# An antibody Fv against a bacterial nucleotidyltransferase

Target nucleotidyltransferase: MATSLDRDKEAVLRALRPYLEGTGTRLFLFGSFARGEGRQASDLDLALLSPVPLKDLMPLLREALEEAPVVRRVDLVDLAEAEPAFRERVLREGVLWAEF

Starting Fv: VH: EVKLQESGAELVKPGASVKLSCKASGYTFTFYYMDWVKQRPGQGLEWIGNIFPFFDETNYNEKFKNKATLTVDTSSSTAYMQLSSLTSDDSAVYYCARMGNQQEEPPENLGKFWGQGTSVTVSS VL: DIVMTQSQKFMSTSVGDRVSITCKASQNDDKQLSWYQQKPGKSPKPLIYWTNKRATGVPDRFTGSRSGTDFTLTISNVQSEDLADYFCEQMEFGYLTFGAGTKLELK

In silico complex, binder last:
């Protein structure tokens, strides 16, 4: 049975794929939804791990997500630029949503 | 299927160094932490540290940071642990393990996979 | 810094019994706990993750539970193949902490 989270996932993937397809980038869900604690009002916490630099692309990705049909507030983090401790937490606890 | 194949048993003298290997297959090596764990005979498990091959980034248990050095060779999907200045206290079985909870695949073994262990015996 | 205490080093049982192995965390927090089984000469085998979820292929006679800082692994209808060492484990910020283990033996 599809949930609003499943629909948000589909919308996110559709928004990001034009920029990320073929790059080998992985997208992870983390935070409350990844822990099974998410609520309707919870933010959607997303992280990218990419073999290519995303610094110049991140503003475009965030803009694409703002225009996507996702009702939740979306936070997008580039793990290459994150603090090592935060990166490890996301990679150990996160749910892989896609590989582009 | 995920497999971690560790190197064979080592018999070494006090003061020497040894380099243990852990060859990974069945998954994308660079995207997962590799942990190393020590178990002395009849005793519990001690975490030594881990390495994240994507960034070649290591974390060590303070007890082991002057004993163990963790490295990777991404071209061969192999993790290494070098143990230095060996003493009899270093005689143990050493495991490599992928302990991440990423749900890229069905959760056989909870996404937690262990090598078979490498026995290191330090004797004069 | 979390300490995981398994106060019972040995437990004696008989085939068909129900046993409970406990692991106590030094702090009451929202962290999850894993349980492992280890037989002599073998690597640890995961049984339970996230406190109460069984790994694939683990019989339903193994259950995990929590009350406050007390975590429990319960084995119903003990079988001879369940005689092993049992360890709890918590992961915090990339560091792993193991309990000292509880050895389950036959009477």

The site combines a helical stretch of the target, including R87, E88, L91 and R92, with strand residues R26, F28 and L49. Binder residues are labelled heavy or light, and numbering is sequential along each chain. Nothing here has been made or assayed: all structures and binding effects are computed. Each variant is built on the incumbent, the best design so far, and compared with it.

## Heavy D35W + F54R + N59R + Q102I

Heavy D35 forms a salt bridge with target R92, and heavy F54 rests on target L49, S50 and P51. Heavy N59 hydrogen-bonds to target E88, while heavy Q102 contacts target F28 and L91. On this prediction, the four mutations would weaken binding. No reliable pose emerges, and the mutations cannot be judged separately.

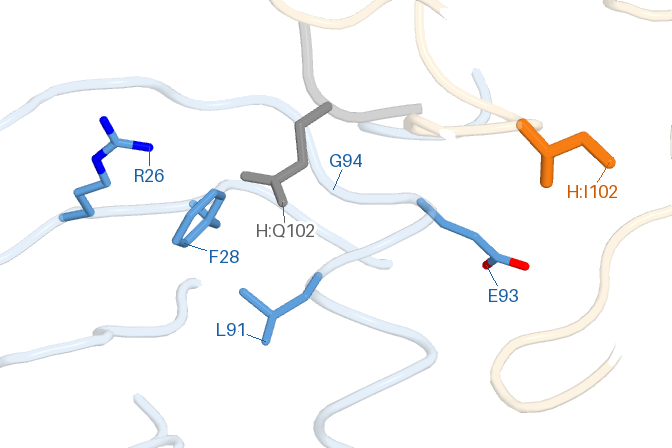
Heavy Q102I overlaid on the earlier pose near target F28 and L91, with the old side chain gray, the new one orange and target residues blue. In every panel, a dashed line is a polar contact in that particular model; the description keeps to bonds found in a majority of the models.

## Heavy F31Y

Heavy F31, in CDR-H1, lies against target R26 and L49. The F31Y variant is predicted to be a stronger binder than the incumbent, and replaces it. The ring stays on R26 and gains a hydrogen bond to the target G24 backbone, while heavy F52 picks up L49. The added hydroxyl probably helps by anchoring a ring that already fits.

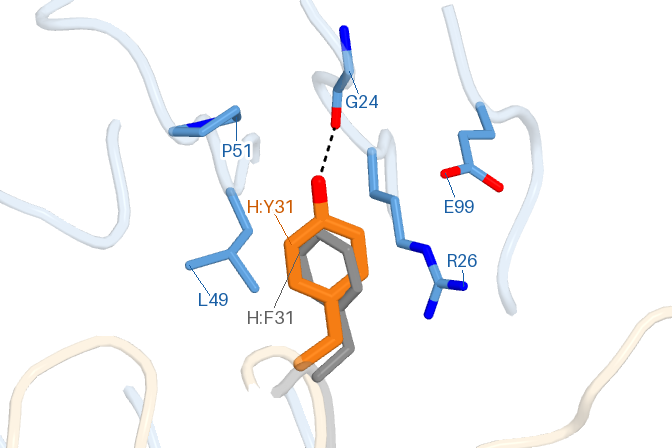
Heavy F31Y with target G24, R26 and L49.

## Heavy T28V

Heavy T28, also in CDR-H1, only grazes target R26. With T28V in place, the modelled binder appears to underperform the incumbent. Valine makes no consistent target contact, and heavy F52 loses L49. Threonine's hydroxyl may suit this exposed edge better than a methyl.

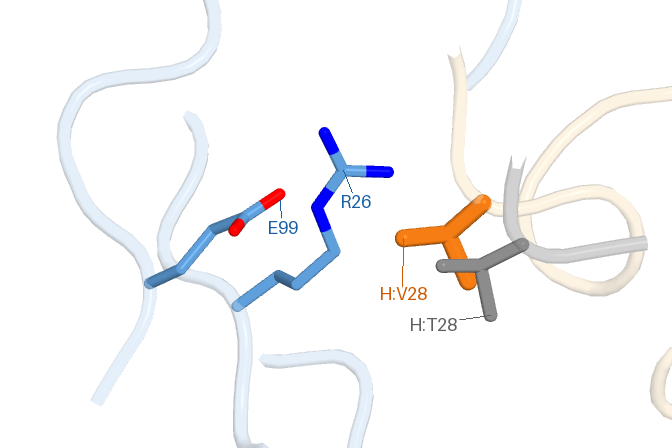
Heavy T28V with target R26 and E99.

## Heavy Y33L + N101I, light Q32R

Heavy Y33 sits on target E88, L91 and R92, and heavy N101 makes a backbone-to-backbone hydrogen bond with R92. Light Q32 has no stable contact. According to the prediction, this variant binds the target better than the incumbent, so all three mutations carry forward.

Heavy L33 and I101 preserve their predecessors' contacts, and light L96 now meets target R92. Light R32 forms a salt bridge with target E93, despite the like charge of target R89 nearby. That bridge is a plausible contributor, but its effect is not isolated.

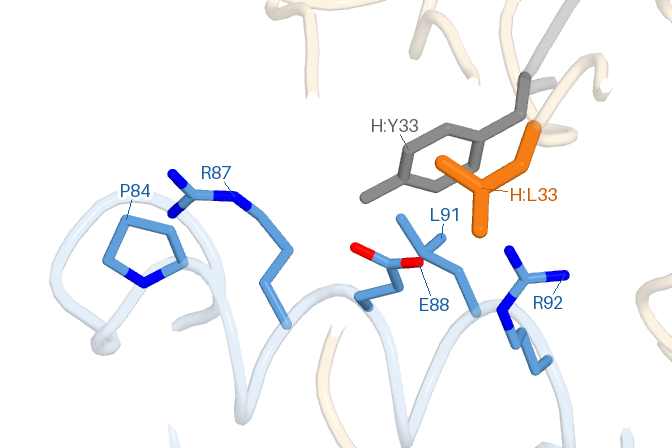
Heavy Y33L with target E88, L91 and R92.

## Heavy L33K

Heavy L33 covers the helix at target E88, L91 and R92. On this prediction, L33K would make binding much weaker. The model finds no dependable pose. Although lysine could pair with E88, it likely fails because it buries a positive charge beside R92 and a nonpolar leucine.

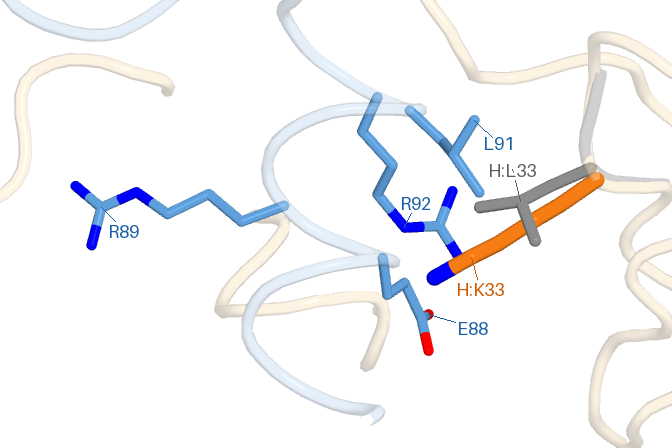
Heavy L33K overlaid on the earlier pose near target E88, L91 and R92.

## Heavy L33D + D35Y, light L96Y

Heavy L33, heavy D35 and light L96 all contact target R92. This variant is predicted to be a far weaker binder than the incumbent. Its pose is unresolved. Removing the D35 salt bridge, charging a nonpolar contact and crowding the arginine with rings could each contribute.

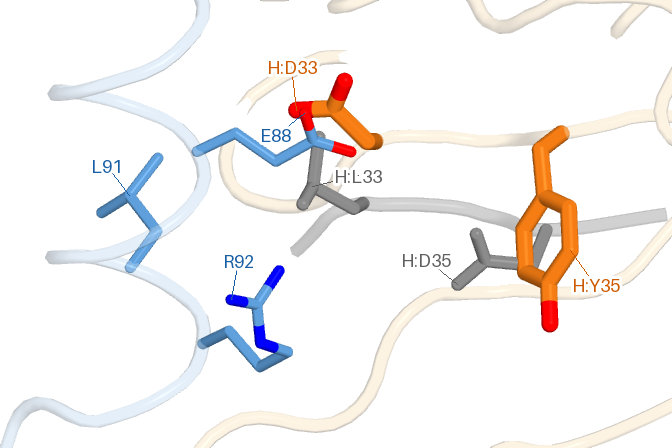
Heavy L33D + D35Y with target E88, L91 and R92.

## Heavy I101V

Heavy I101, in CDR-H3, bonds to target R92 through the backbone. With I101V in place, the binder appears in the model to outbind the incumbent, and takes over. Valine lacks that hydrogen bond and only brushes target F28 and G94, so the contacts do not explain the gain.

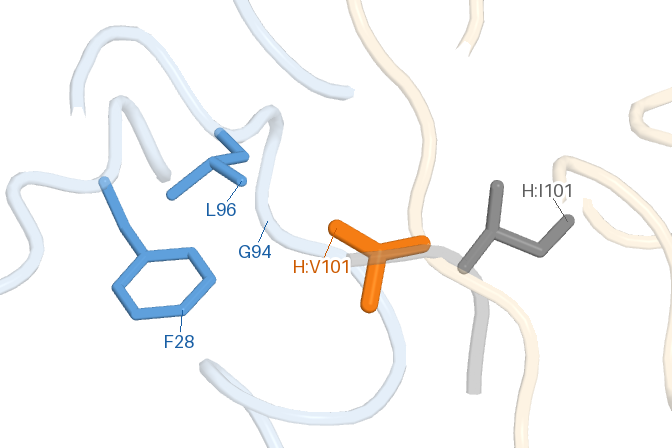
Heavy I101V with target F28, G94 and L96, the old binder overlaid on the new pose.

## Heavy Y31R + D35E + K112E, light M91H

Heavy Y31 engages target G24 and R26, heavy D35 pairs with target R92, and heavy K112 has no lasting contact. Light M91 lies on target R92 and E93. According to the prediction, this variant binds far worse than the incumbent. No trustworthy pose results. An arginine facing target R26 may be repelled, though any of the mutations could be responsible.

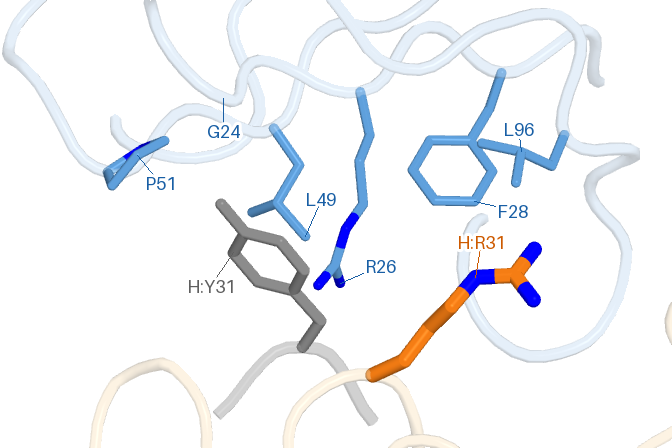
Heavy Y31R with target G24, R26 and L49.

## Heavy F54Y

Heavy F54, in CDR-H2, covers target L49, S50 and P51. On this prediction, F54Y would weaken binding. Tyrosine keeps those contacts and hydrogen-bonds to the S50 backbone, and heavy F52 gains target R87. However, heavy Y32 loses its hydrogen bond and packing with target R26, and heavy E104 its salt bridge with target K9. The local gain seems to cost more elsewhere.

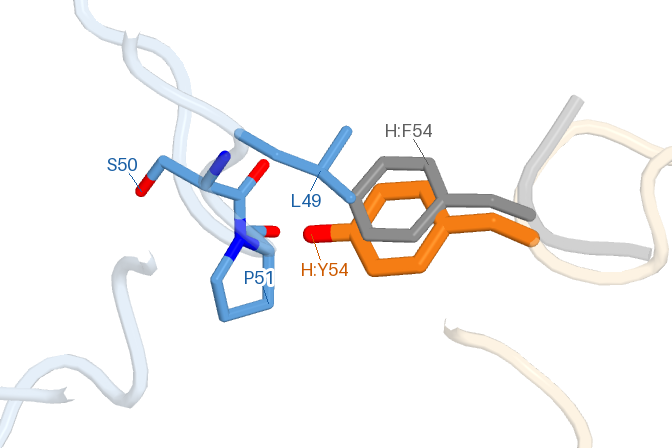
Heavy F54Y with target L49, S50 and P51.

## Heavy L33T

Heavy L33 now rests on target L91 and R92. The L33T variant is predicted to be a much weaker binder than the incumbent. Threonine hydrogen-bonds to R92, but the pose moves: heavy Y32, F52 and F54 lose their packing on target R26, L49 and P51, respectively. As with lysine, the likely lesson is that a polar group cannot replace nonpolar bulk here.

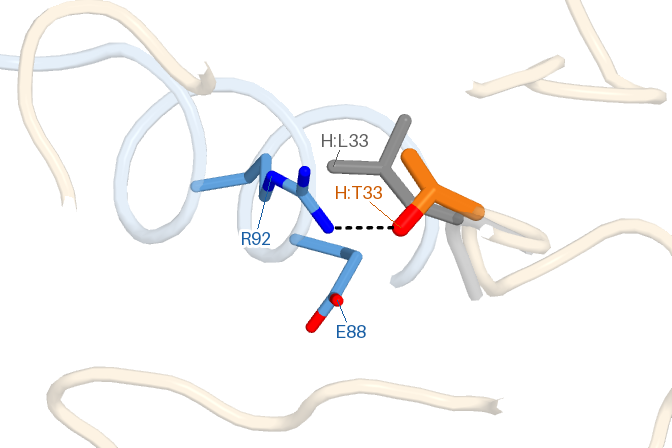
Heavy L33T with target E88 and R92, the old binder overlaid on the new pose.

## Heavy Y31N + V101I, light M91I + L96E

Heavy Y31 holds target G24 and R26, and heavy V101 skims target F28 and G94. Light M91 and L96 flank target R92. With these mutations in place, the modelled binder appears to fall far short of the incumbent. It has no well-defined pose. Losing the ring on R26 or reshaping the surface around R92 may be the cause.

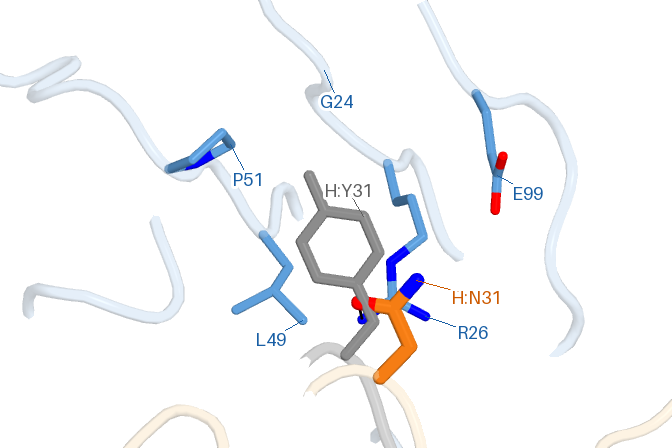
Heavy Y31N with target G24, R26 and L49.

## Heavy L33I + D35A, light D30H + F93I

Heavy L33 contacts target L91 and R92, and heavy D35 pairs with R92. Light D30 forms a salt bridge with target R35, near the like-charged target E37, and light F93 touches target A85. According to the prediction, this variant binds much worse than the incumbent. The pose is uncertain. Removing acids that pair with target arginines is a plausible cause, though not separable from the other changes.

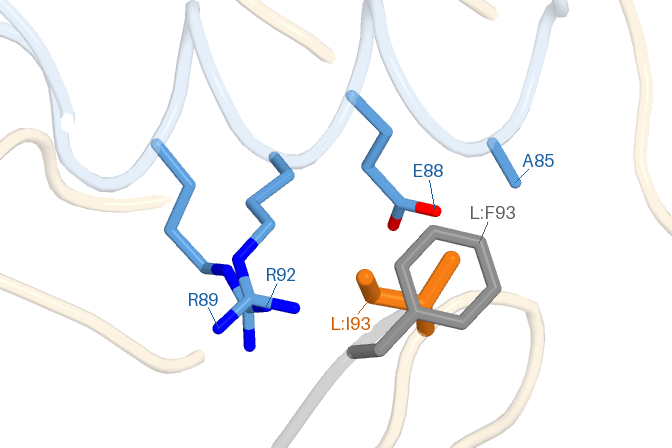
Light F93I with target A85, E88, R89 and R92.

## Heavy D56N + V101I + Q103M + N109D

Heavy D56 and N109 make no persistent contact. Heavy V101 lightly touches target F28 and G94, as heavy Q103 does target V95 and L96. On this prediction, the combination would strengthen binding, and it becomes the incumbent.

Heavy I101 now packs against target F28, heavy M103 grazes target V95, and heavy N56 and D109 remain out of contact. The nonpolar packing may help, but valine was preferred in the earlier single swap, so isoleucine cannot take the credit.

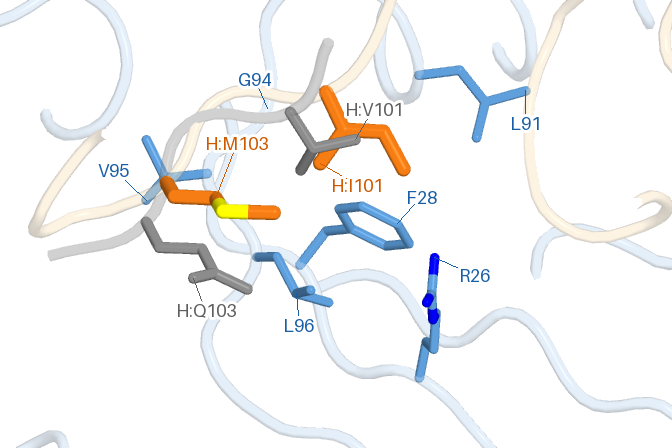
Heavy V101I + Q103M with target F28, V95 and L96.

## Heavy G100S

Heavy G100, in CDR-H3, makes only glancing contact with target L91. The G100S variant is predicted to be a weaker binder than the incumbent. Serine brushes target L91 and R92 without a hydrogen bond. The loop may need glycine's small size or backbone freedom.

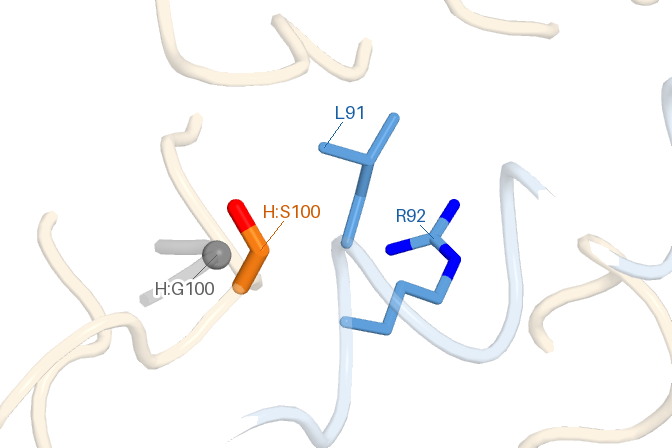
Heavy G100S with target L91 and R92.

## Heavy Q102G

Heavy Q102 now hydrogen-bonds to the target E93 backbone, lies on target V95 and pairs backbone to backbone with target L96. With Q102G in place, the binder appears in the model to underperform the incumbent. Glycine retains only faint contacts with target A34, E93, G94 and V95. Even the backbone pairing disappears, suggesting that glutamine helps hold the loop against the strand.

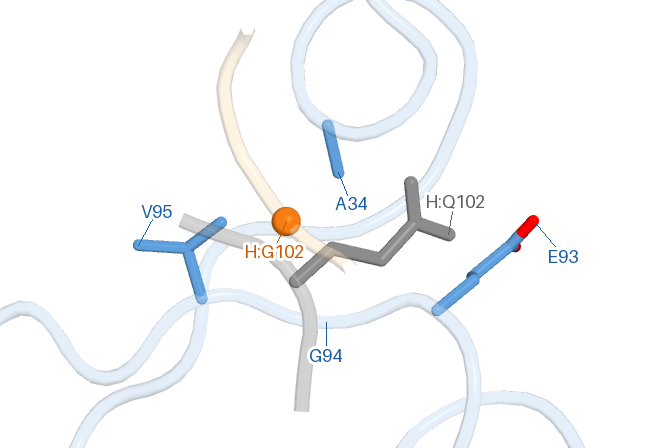
Heavy Q102G with target A34, E93, G94 and V95, the old binder overlaid on the new pose.

## The final design

The overall best carries heavy F31Y + Y33L + D56N + N101I + Q103M + N109D and light Q32R. It is predicted to bind far better than the starting Fv, with a confidently modelled interface.

Final Fv: VH: EVKLQESGAELVKPGASVKLSCKASGYTFTYYLMDWVKQRPGQGLEWIGNIFPFFNETNYNEKFKNKATLTVDTSSSTAYMQLSSLTSDDSAVYYCARMGIQMEEPPEDLGKFWGQGTSVTVSS VL: DIVMTQSQKFMSTSVGDRVSITCKASQNDDKRLSWYQQKPGKSPKPLIYWTNKRATGVPDRFTGSRSGTDFTLTISNVQSEDLADYFCEQMEFGYLTFGAGTKLELK

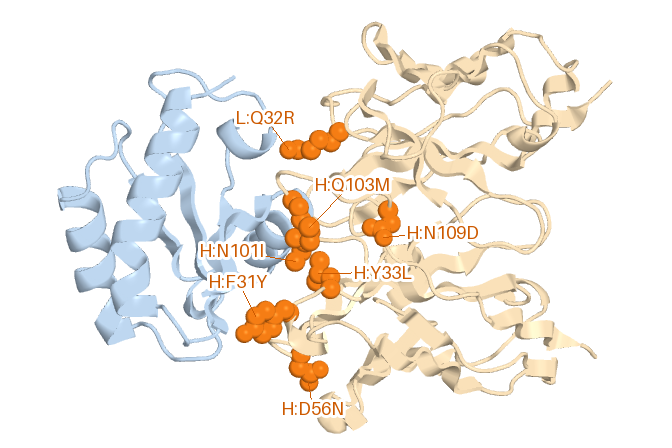
The final complex, with the target pale blue, the binder pale orange and side chains that differ from the start as orange spheres.

## What this target wants

At the helix, the predictions favor nonpolar bulk at heavy 33 against target L91 and R92, with leucine well ahead of lysine or threonine. Target R92 is also held by heavy D35 and light M91 and L96. Every variant altering these fares worse, though always with several mutations at once. Complementary charges surround this center: heavy E57 meets target R87, heavy E104 meets target K9, and light R32 meets target E93.

Across target R26, L49 and P51, the models favor aromatic rings, with tyrosine at heavy 31 and phenylalanine at heavy 54. In CDR-H3 they favor glycine at heavy 100, valine or isoleucine at heavy 101 beside target F28, and glutamine at heavy 102.

The predictions argue against polar or charged replacements at heavy 33, valine at heavy 28, and new hydrogen bonds that come at the expense of existing contacts.